The target is a DUF2285 domain-containing protein from Sphingomonadales.

Target sequence: MIIVETSNPDLPLMWLSSWKPLAEISTSVGKHLVYTRGNSKLRLCIQYRAALPVPAVSIPCDETYELRIAAVTRMHLITRASSSTSQGANVITHNQRLRLSRFLAIHDALVAGASSRDLAYGLIFPNHRPLVGATWKASSERRQILRLIAQARSLVSCGYRDILLHR

Starting minibinder sequence: SEEERAMQEIMRQILEFLLSDELSRLSDEKRREIAEKFDEAFRLLREEGELSPEQLLERIKEIIAEARQ

This is the structural model for those sequences.
Amino acid sequence: MIIVETSNPDLPLMWLSSWKPLAEISTSVGKHLVYTRGNSKLRLCIQYRAALPVPAVSIPCDETYELRIAAVTRMHLITRASSSTSQGANVITHNQRLRLSRFLAIHDALVAGASSRDLAYGLIFPNHRPLVGATWKASSERRQILRLIAQARSLVSCGYRDILLHR
Amino acid sequence: SEEERAMQEIMRQILEFLLSDELSRLSDEKRREIAEKFDEAFRLLREEGELSPEQLLERIKEIIAEARQ
Repeated sequence: MIIVETSNPDLPLMWLSSWKPLAEISTSVGKHLVYTRGNSKLRLCIQYRAALPVPAVSIPCDETYELRIAAVTRMHLITRASSSTSQGANVITHNQRLRLSRFLAIHDALVAGASSRDLAYGLIFPNHRPLVGATWKASSERRQILRLIAQARSLVSCGYRDILLHR
Repeated sequence: SEEERAMQEIMRQILEFLLSDELSRLSDEKRREIAEKFDEAFRLLREEGELSPEQLLERIKEIIAEARQ
């Protein structure tokens, strides 16, 4: 979940104009929004902050830091992928763009110190109950996350060619 | 390590480029040129040791910057 601070919580978030609202719930902590774009979901908590000239993403320096970094990175990458002014035969597919966005989010989270388990439950399987210890090590979630990490690394070493050449 | 950090940044640079709007403005010929330049840069790191990871990062940035013209 991404925390956004603003002096005007009722104004739309203009950088998310390409996302569609799915749900809104006001709580005592703040306004919780769910946006969707294709198969992607984005969860925001809008919190009031007086005298803030523009909305700001807030990332607490606590145990959720790497997970929130990954979420903000994913929002940024998917939002950037929404440019539609030059669509043609040379443009990568929507599914390929989502795949690449996932790889970049995984990469940035790993660089920020996230474990494979943090990626599994913070990014890829957010609705799953986290497994730990030996149960985690034997899990299908762990195997899937390790495969995604390997695919992302393979893209950098040789797979960019297929994307650039439409293969 | 410093080498590991450079390789991580190379991965980030390539992924961001592939996701950028700039890719849609490039011709098939230009995209082929870019692929060949990336291939050559990685080959120089891997097979001949003529580039360090830090030098490869700078070469990748140059190739991406040229593509933006």

Every structure and effect described here is a computed prediction, not a measurement.

Q: True or false: the Leu19Phe/Ser24Gly/Arg32Lys binder is predicted to bind less tightly than the starting design.

A: True, far less tightly. In the starting binder, Leu19 of helix 1 rests against target Arg97, Leu100, Ser101 and Leu104, loop residue Ser24 grazes the target, and Arg32 of helix 2 meets target Leu165. A rigid aromatic ring may fit poorly at position 19, but the variant cannot be placed reliably, so the cause stays open. The starting design stands.

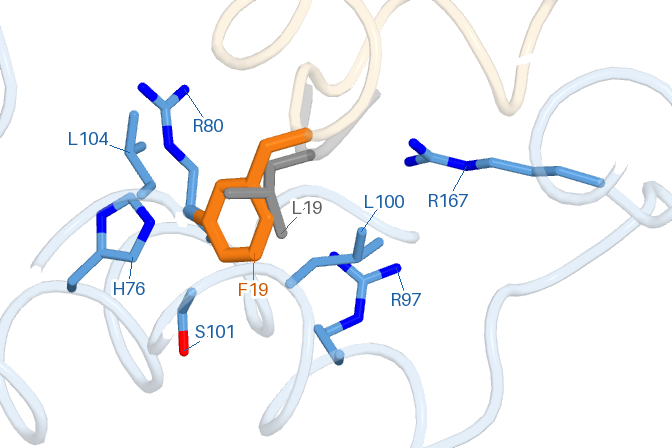
Leu19Phe near target Arg97, Leu100, Ser101 and Leu104, with the old side chain gray, the new one orange and target residues blue. Throughout, dashed lines are the polar contacts of just the one model drawn; a bond that most other predictions lack is treated as absent in the text.

Q: Choose one label for the predicted effect of Gln8Asn/Ser24Asp: beneficial, detrimental or neutral.

A: Neutral. In helix 1, the shorter Asn8 keeps glutamine's backbone hydrogen bond to target His107 and its packing against His107 and Val111. Asp24 adds a salt bridge to target Arg97. This brings no clear gain, perhaps because water competes for the charges, and the pair is not kept.

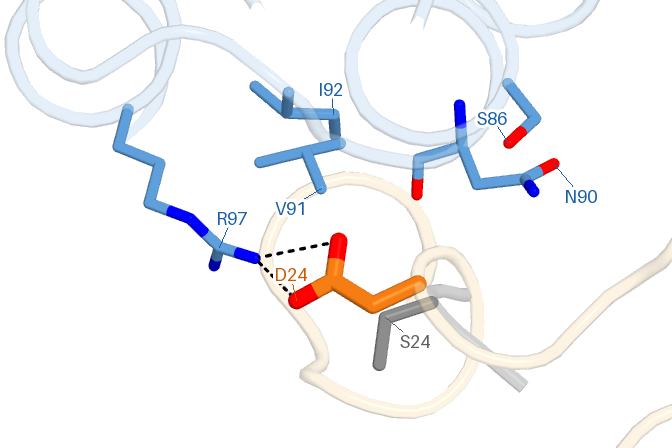
Ser24Asp near target Val91, Ile92 and Arg97.

Q: True or false: Leu18Val/Arg32Asn/Phe42Leu alters predicted binding very little.

A: False; it deteriorates sharply. Binder Leu18, in helix 1, nestles against target Tyr160, Ile163 and Leu164, while Arg32 and Phe42, in helix 2, cover target Leu165 and Tyr160. Each replacement is smaller and may leave this hydrophobic patch underfilled, though no dependable model of the complex emerges. The changes are dropped.

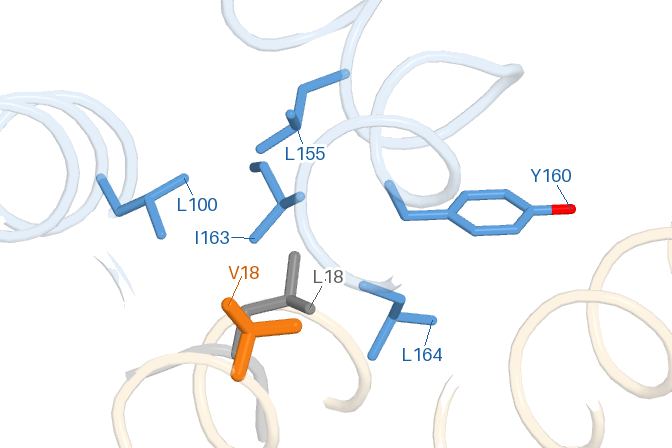
Leu18Val, superimposed on the earlier design's pose, near target Tyr160, Ile163 and Leu164.

Q: State whether Leu15Gln/Ala35Lys is favourable or unfavourable for predicted binding.

A: Strongly unfavourable. Binder Leu15, in helix 1, lies against target Phe103 and Leu104, and Ala35, in helix 2, against target Leu164. A polar amide and a long, charged side chain plausibly suit these greasy surfaces poorly, but the variant's position on the target is too uncertain to check. The starting design remains.

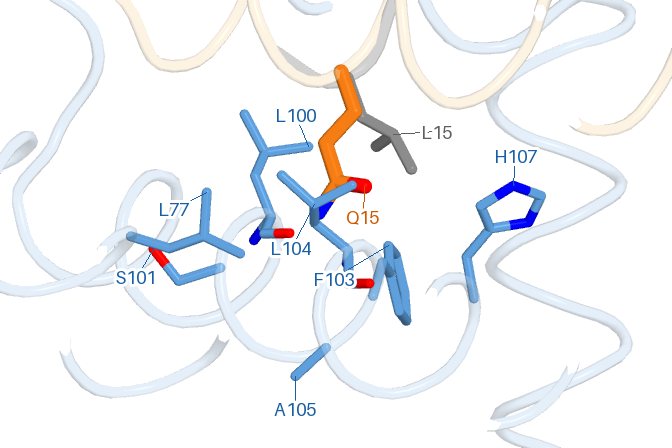
Leu15Gln, superimposed on the earlier design's pose, near target Phe103 and Leu104.

Q: Can Gln8Asn/Leu19Arg/Ser24Asp be regarded as beneficial for predicted engagement of the target?

A: Yes, it is beneficial. Binder Asn8 and Asp24 behave as in round 2, where they were neutral, so Leu19Arg makes the difference in this setting. Arg19 gives up leucine's contacts with target Arg97 but still lies along target Leu100, Ser101 and Leu104. Its carbon stem may stand in for leucine while its tip stays hydrated, although the contacts alone do not explain the gain. This becomes the best design so far.

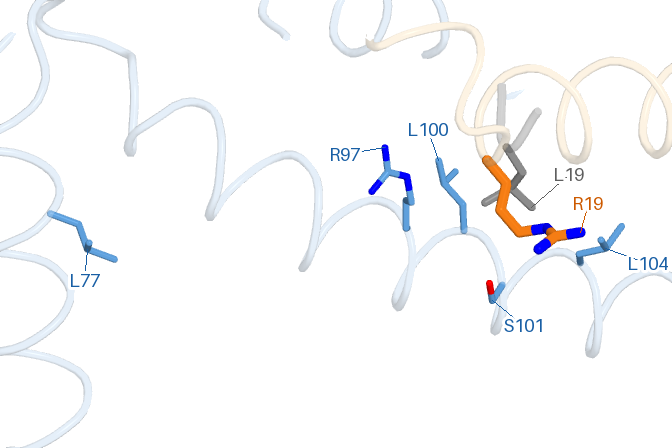
Leu19Arg near target Arg97, Leu100, Ser101 and Leu104.

Q: Should Phe17Tyr/Arg19Thr/Phe38Tyr be considered a predicted gain-of-binding variant?

A: No, it loses binding. Binder Thr19 makes a backbone hydrogen bond to target Arg97 and touches Leu100, but no longer reaches Ser101 or Leu104, suggesting it is too short. Tyr17, in helix 1, loses a faint contact with target Leu164, while Tyr38, in helix 2, packs as phenylalanine did against target Tyr160 and Leu164. None is kept.

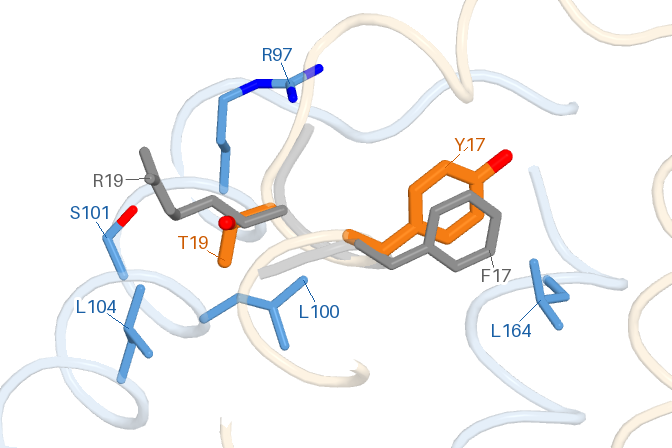
Arg19Thr and Phe17Tyr near target Arg97, Leu100, Leu104 and Leu164.

Q: True or false: Gln13Ala/Leu57Ala is predicted to bind less tightly than the best design so far.

A: False; it binds more tightly. Neither binder position, in helices 1 and 3 respectively, touches the target steadily before or after. Elsewhere, binder Arg12, Ile14 and Leu18 gain packing against target Leu104, Val156 and Leu100, in that order. Alanine favours helices and may help the binder settle, an indirect effect at most. Both changes are carried forward.

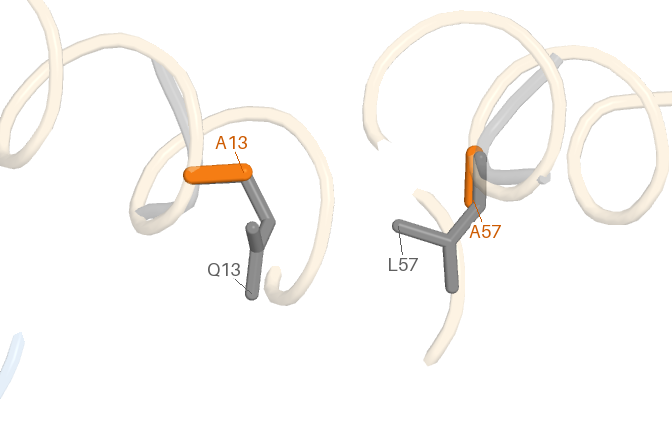
Gln13Ala and Leu57Ala, with the old binder superimposed on the new pose and no target residue near enough to draw.

Q: Choose one label for the predicted effect of Ala35Pro/Phe38Tyr/Asp39Glu: beneficial, detrimental or neutral.

A: Highly detrimental. All lie in binder helix 2. Pro35 touches more of the target, but proline tends to distort helices. Tyr38 loses target Leu164, and the longer Glu39 keeps aspartate's salt bridge to target Arg161 without its hydrogen bonds to Tyr160. Binder Phe42 also leaves Tyr160, suggesting a disturbed helix. The variant is discarded.

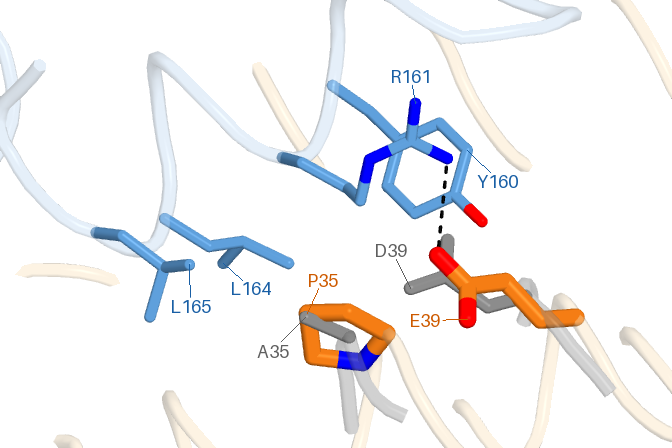
Ala35Pro and Asp39Glu near target Tyr160, Arg161 and Leu164.

Q: True or false: Asp21Thr/Arg25Trp/Ala35Tyr makes little difference to predicted binding.

A: False; it deteriorates. In the binder's loop, Thr21 forfeits a salt bridge to target Arg97, and position 25 stays off the interface. Tyr35 extends alanine's contact with target Arg161 to Tyr160, Leu164 and Leu165, but binder Asp39 loses its side-chain hold on target Tyr160. The bulky ring may displace a more useful interaction. Nothing is carried forward.

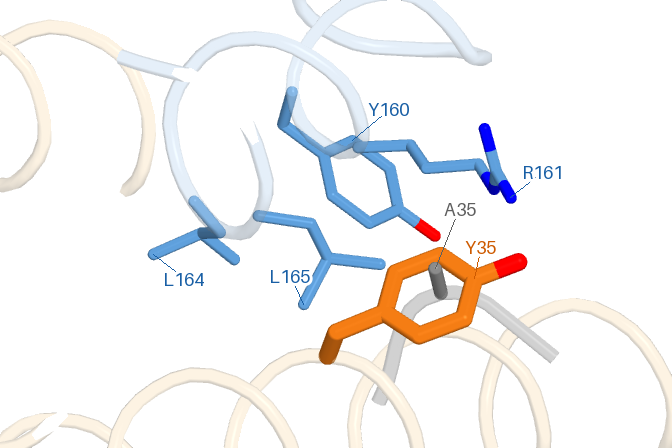
Ala35Tyr near target Tyr160, Arg161, Leu164 and Leu165.

Q: Is Arg19Glu/Asp39Leu favourable or unfavourable for predicted binding?

A: Very unfavourable. Binder Glu19 keeps arginine's contacts, adding packing against target Leu104 and a hydrogen bond to Ser101. Leu39, lacking a carboxylate, loses the salt bridge to target Arg161 and retains only a backbone hydrogen bond to Tyr160. That looks the likelier cause, though the charge reversal at position 19 may contribute. Both are set aside.

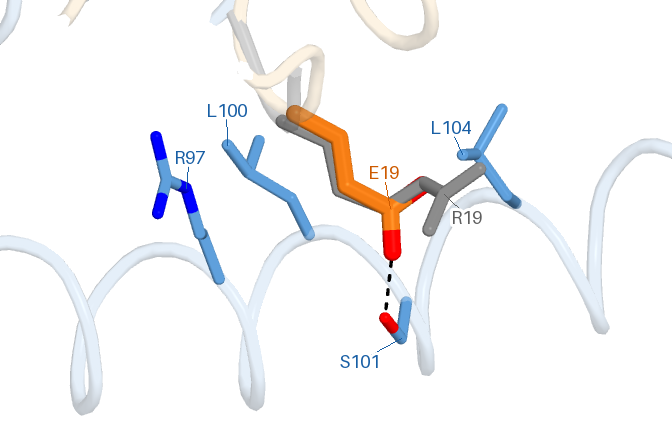
Arg19Glu near target Arg97, Leu100, Ser101 and Leu104.

Q: Does Asn8Arg/Asp24Arg benefit predicted engagement of the target?

A: No, it is detrimental. Binder Arg8 preserves the contacts with target His107 and Val111. Arg24, however, replaces the salt bridge to target Arg97 with a nearby positive charge, so repulsion is a reasonable explanation. Asn8 and Asp24 stay.

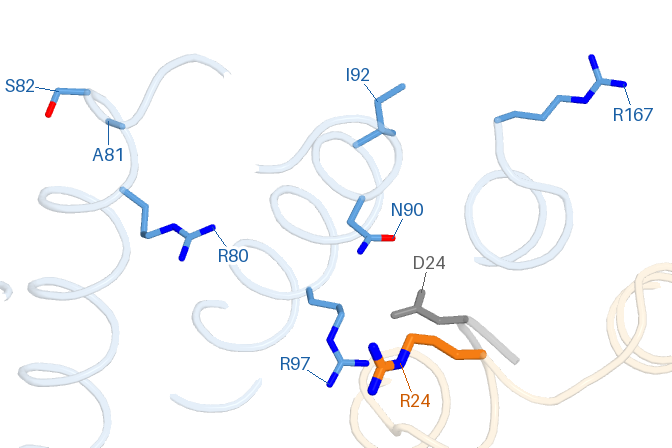
Asp24Arg near target Arg80, Ile92, Arg97 and Arg167.

Q: Is Leu18Phe/Arg25His/Phe42His predicted to be a gain-of-binding variant?

A: No, it loses a great deal. Binder Phe18 keeps leucine's partners and adds target Leu155, His42 keeps target Tyr160 and adds Ser157, and His25 remains out of contact. Yet binder Arg12, Leu15 and Leu23 lose packing against target His107, Val156 and Leu164, respectively. The larger ring at 18 may unseat its neighbours, and histidine is a more polar partner for tyrosine. The changes are dropped.

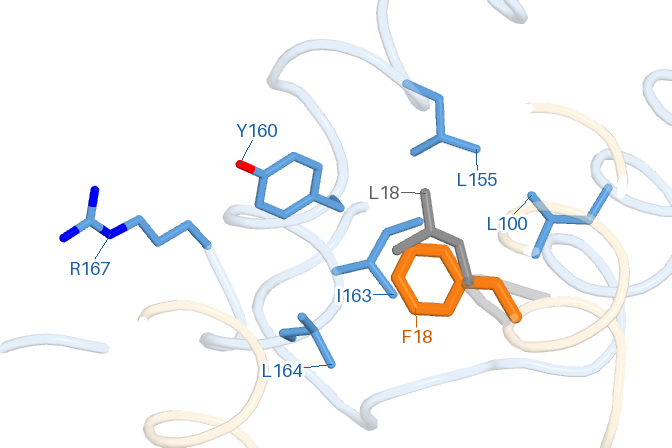
Leu18Phe near target Leu100, Leu155, Tyr160, Ile163 and Leu164.

Q: True or false: Arg25Asn/Phe38Val/Asp39Leu is expected to bind less tightly than the best design so far.

A: True, by a wide margin. Binder Asn25 makes no lasting contact, and the smaller Val38 keeps target Tyr160 but misses Leu164. Leu39 again loses the salt bridge to target Arg161 and the side-chain hydrogen bond to Tyr160, while binder Phe42 slips off that tyrosine. Helix 2 appears to lose both packing and polar anchoring, and the variant is not kept.

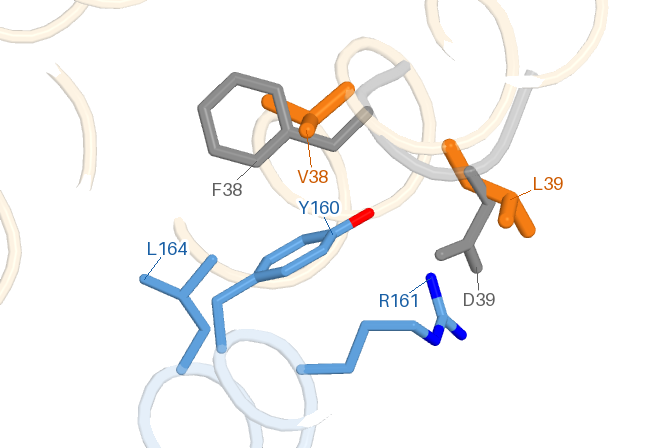
Asp39Leu and Phe38Val near target Tyr160, Arg161 and Leu164.

Q: Label the predicted effect of Arg12His/Leu23Ser/Ala35Val: beneficial, detrimental or neutral.

A: Detrimental. In binder helix 1, His12 trades arginine's salt bridge with target Asp108 for a hydrogen bond and loses target His107. Loop residue Ser23 swaps packing against target Leu164 for a hydrogen bond to Arg167. Val35 gains target Leu164 and Leu165, but binder Phe38 loses Leu164. Weaker charge pairing and disrupted packing could both matter. None is adopted.

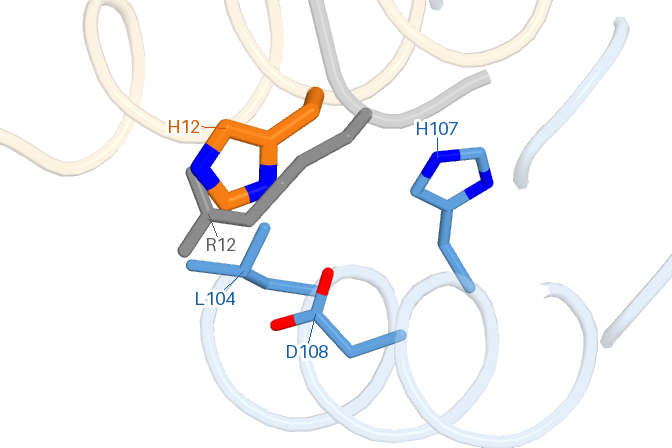
Arg12His near target Leu104, His107 and Asp108.

Q: True or false: Asp28Glu/Arg31Ile leaves predicted binding much the same.

A: False; it deteriorates. Position 28, in binder helix 2, only brushes the target with either acid. Nearby Ile31 keeps target Leu164 but loses contact with Arg167. Removing a positive charge beside that target arginine might seem helpful, yet Arg31's reach may matter more. The best design so far is unchanged.

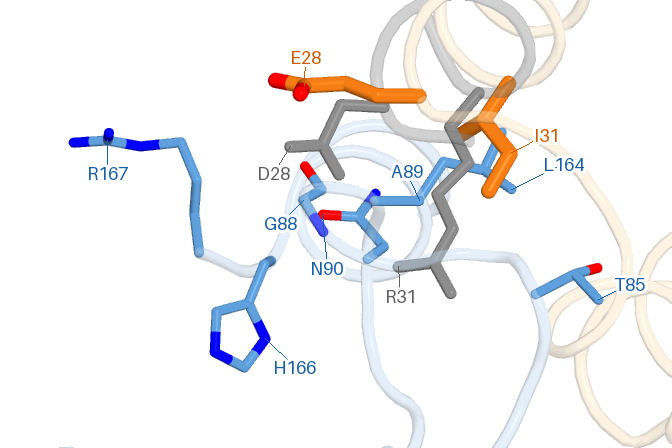
Arg31Ile and Asp28Glu near target Gly88, Asn90, Leu164 and Arg167.

Q: State whether Met11Thr/Arg31Val is predicted to be favourable or unfavourable for binding.

A: Unfavourable. In binder helix 1, Met11 spans target His107, Ala152, Arg153 and Val156, whereas the short, polar Thr11 reaches only His107 and Val156. Binder Ile14 loses target Val156 too. Val31 retains target Leu164 and Arg167, so the thinner packing around position 11 is the more visible cost, though neither change is isolated. Both are dropped.

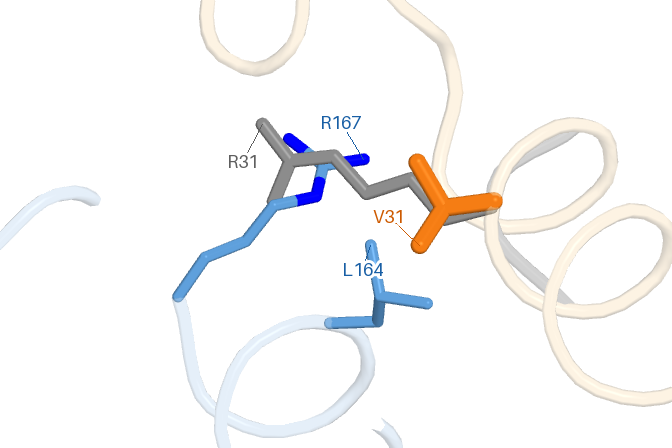
Arg31Val, with the old binder superimposed on the new pose, near target Leu164 and Arg167.

Q: Can Met7Gln/Asp21Gly/Leu45Tyr be regarded as beneficial for predicted engagement of the target?

A: Yes, it is beneficial. Binder positions 7 and 45, in helices 1 and 2, have no stable target contact before or after, and Gly21 gives up the salt bridge to target Arg97. However, binder Leu23 and Arg31 now pack against target Val91, and binder Asp24 hydrogen-bonds to its backbone. Glycine may let the loop settle in a way threonine did not in round 9, but no single change can be credited. All are kept.

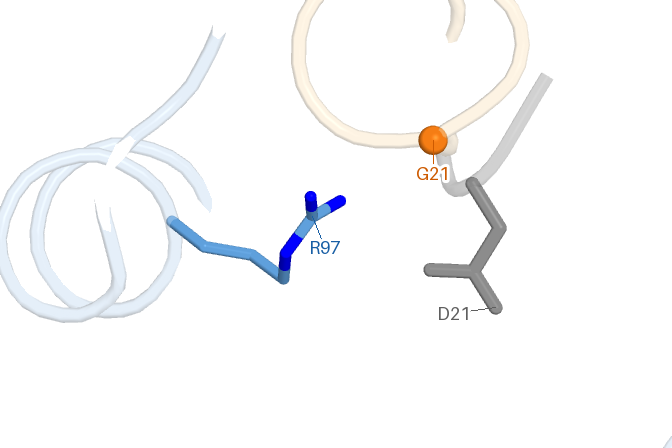
Asp21Gly near target Arg97.

The round 17 design is the best overall, with a confidently modelled interface and far better predicted binding than the start. It carries Met7Gln/Gln8Asn/Gln13Ala/Leu19Arg/Asp21Gly/Ser24Asp/Leu45Tyr/Leu57Ala.

Final sequence: SEEERAQNEIMRAILEFLRSGELDRLSDEKRREIAEKFDEAFRLYREEGELSPEQLAERIKEIIAEARQ

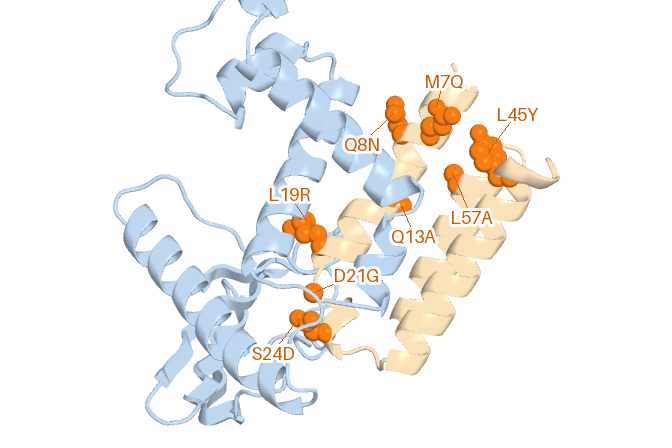
The whole final complex, with the target pale blue, the binder pale orange and side chains that differ from the start as orange spheres.

Since the changes came in groups, most lessons about single positions are inferences. The predictions favour a hydrophobic centre. Binder Met11, Ile14 and Leu15 cover the surface formed by target Phe103, Leu104, His107 and Val156, while binder Leu18, Phe38 and Phe42 gather around target Tyr160, with Leu18 and Phe38 also meeting Leu164. Size seems to matter: variants with either valine or phenylalanine at 18 fare badly, and alanine at 35 is never bettered.

Around that centre, the models favour complementary charges: binder Arg12 with target Asp108, binder Asp24 with target Arg97, and especially binder Asp39 with target Arg161 and Tyr160. Long arginine side chains suit binder positions 19 and 31, and the loop does well with Gly21 and with Leu23 against target Val91 and Ile92.

The predictions argue against polar or shortened side chains in the centre, proline or bulk at binder position 35, a positive charge at 24, and replacing Asp39, even with glutamate.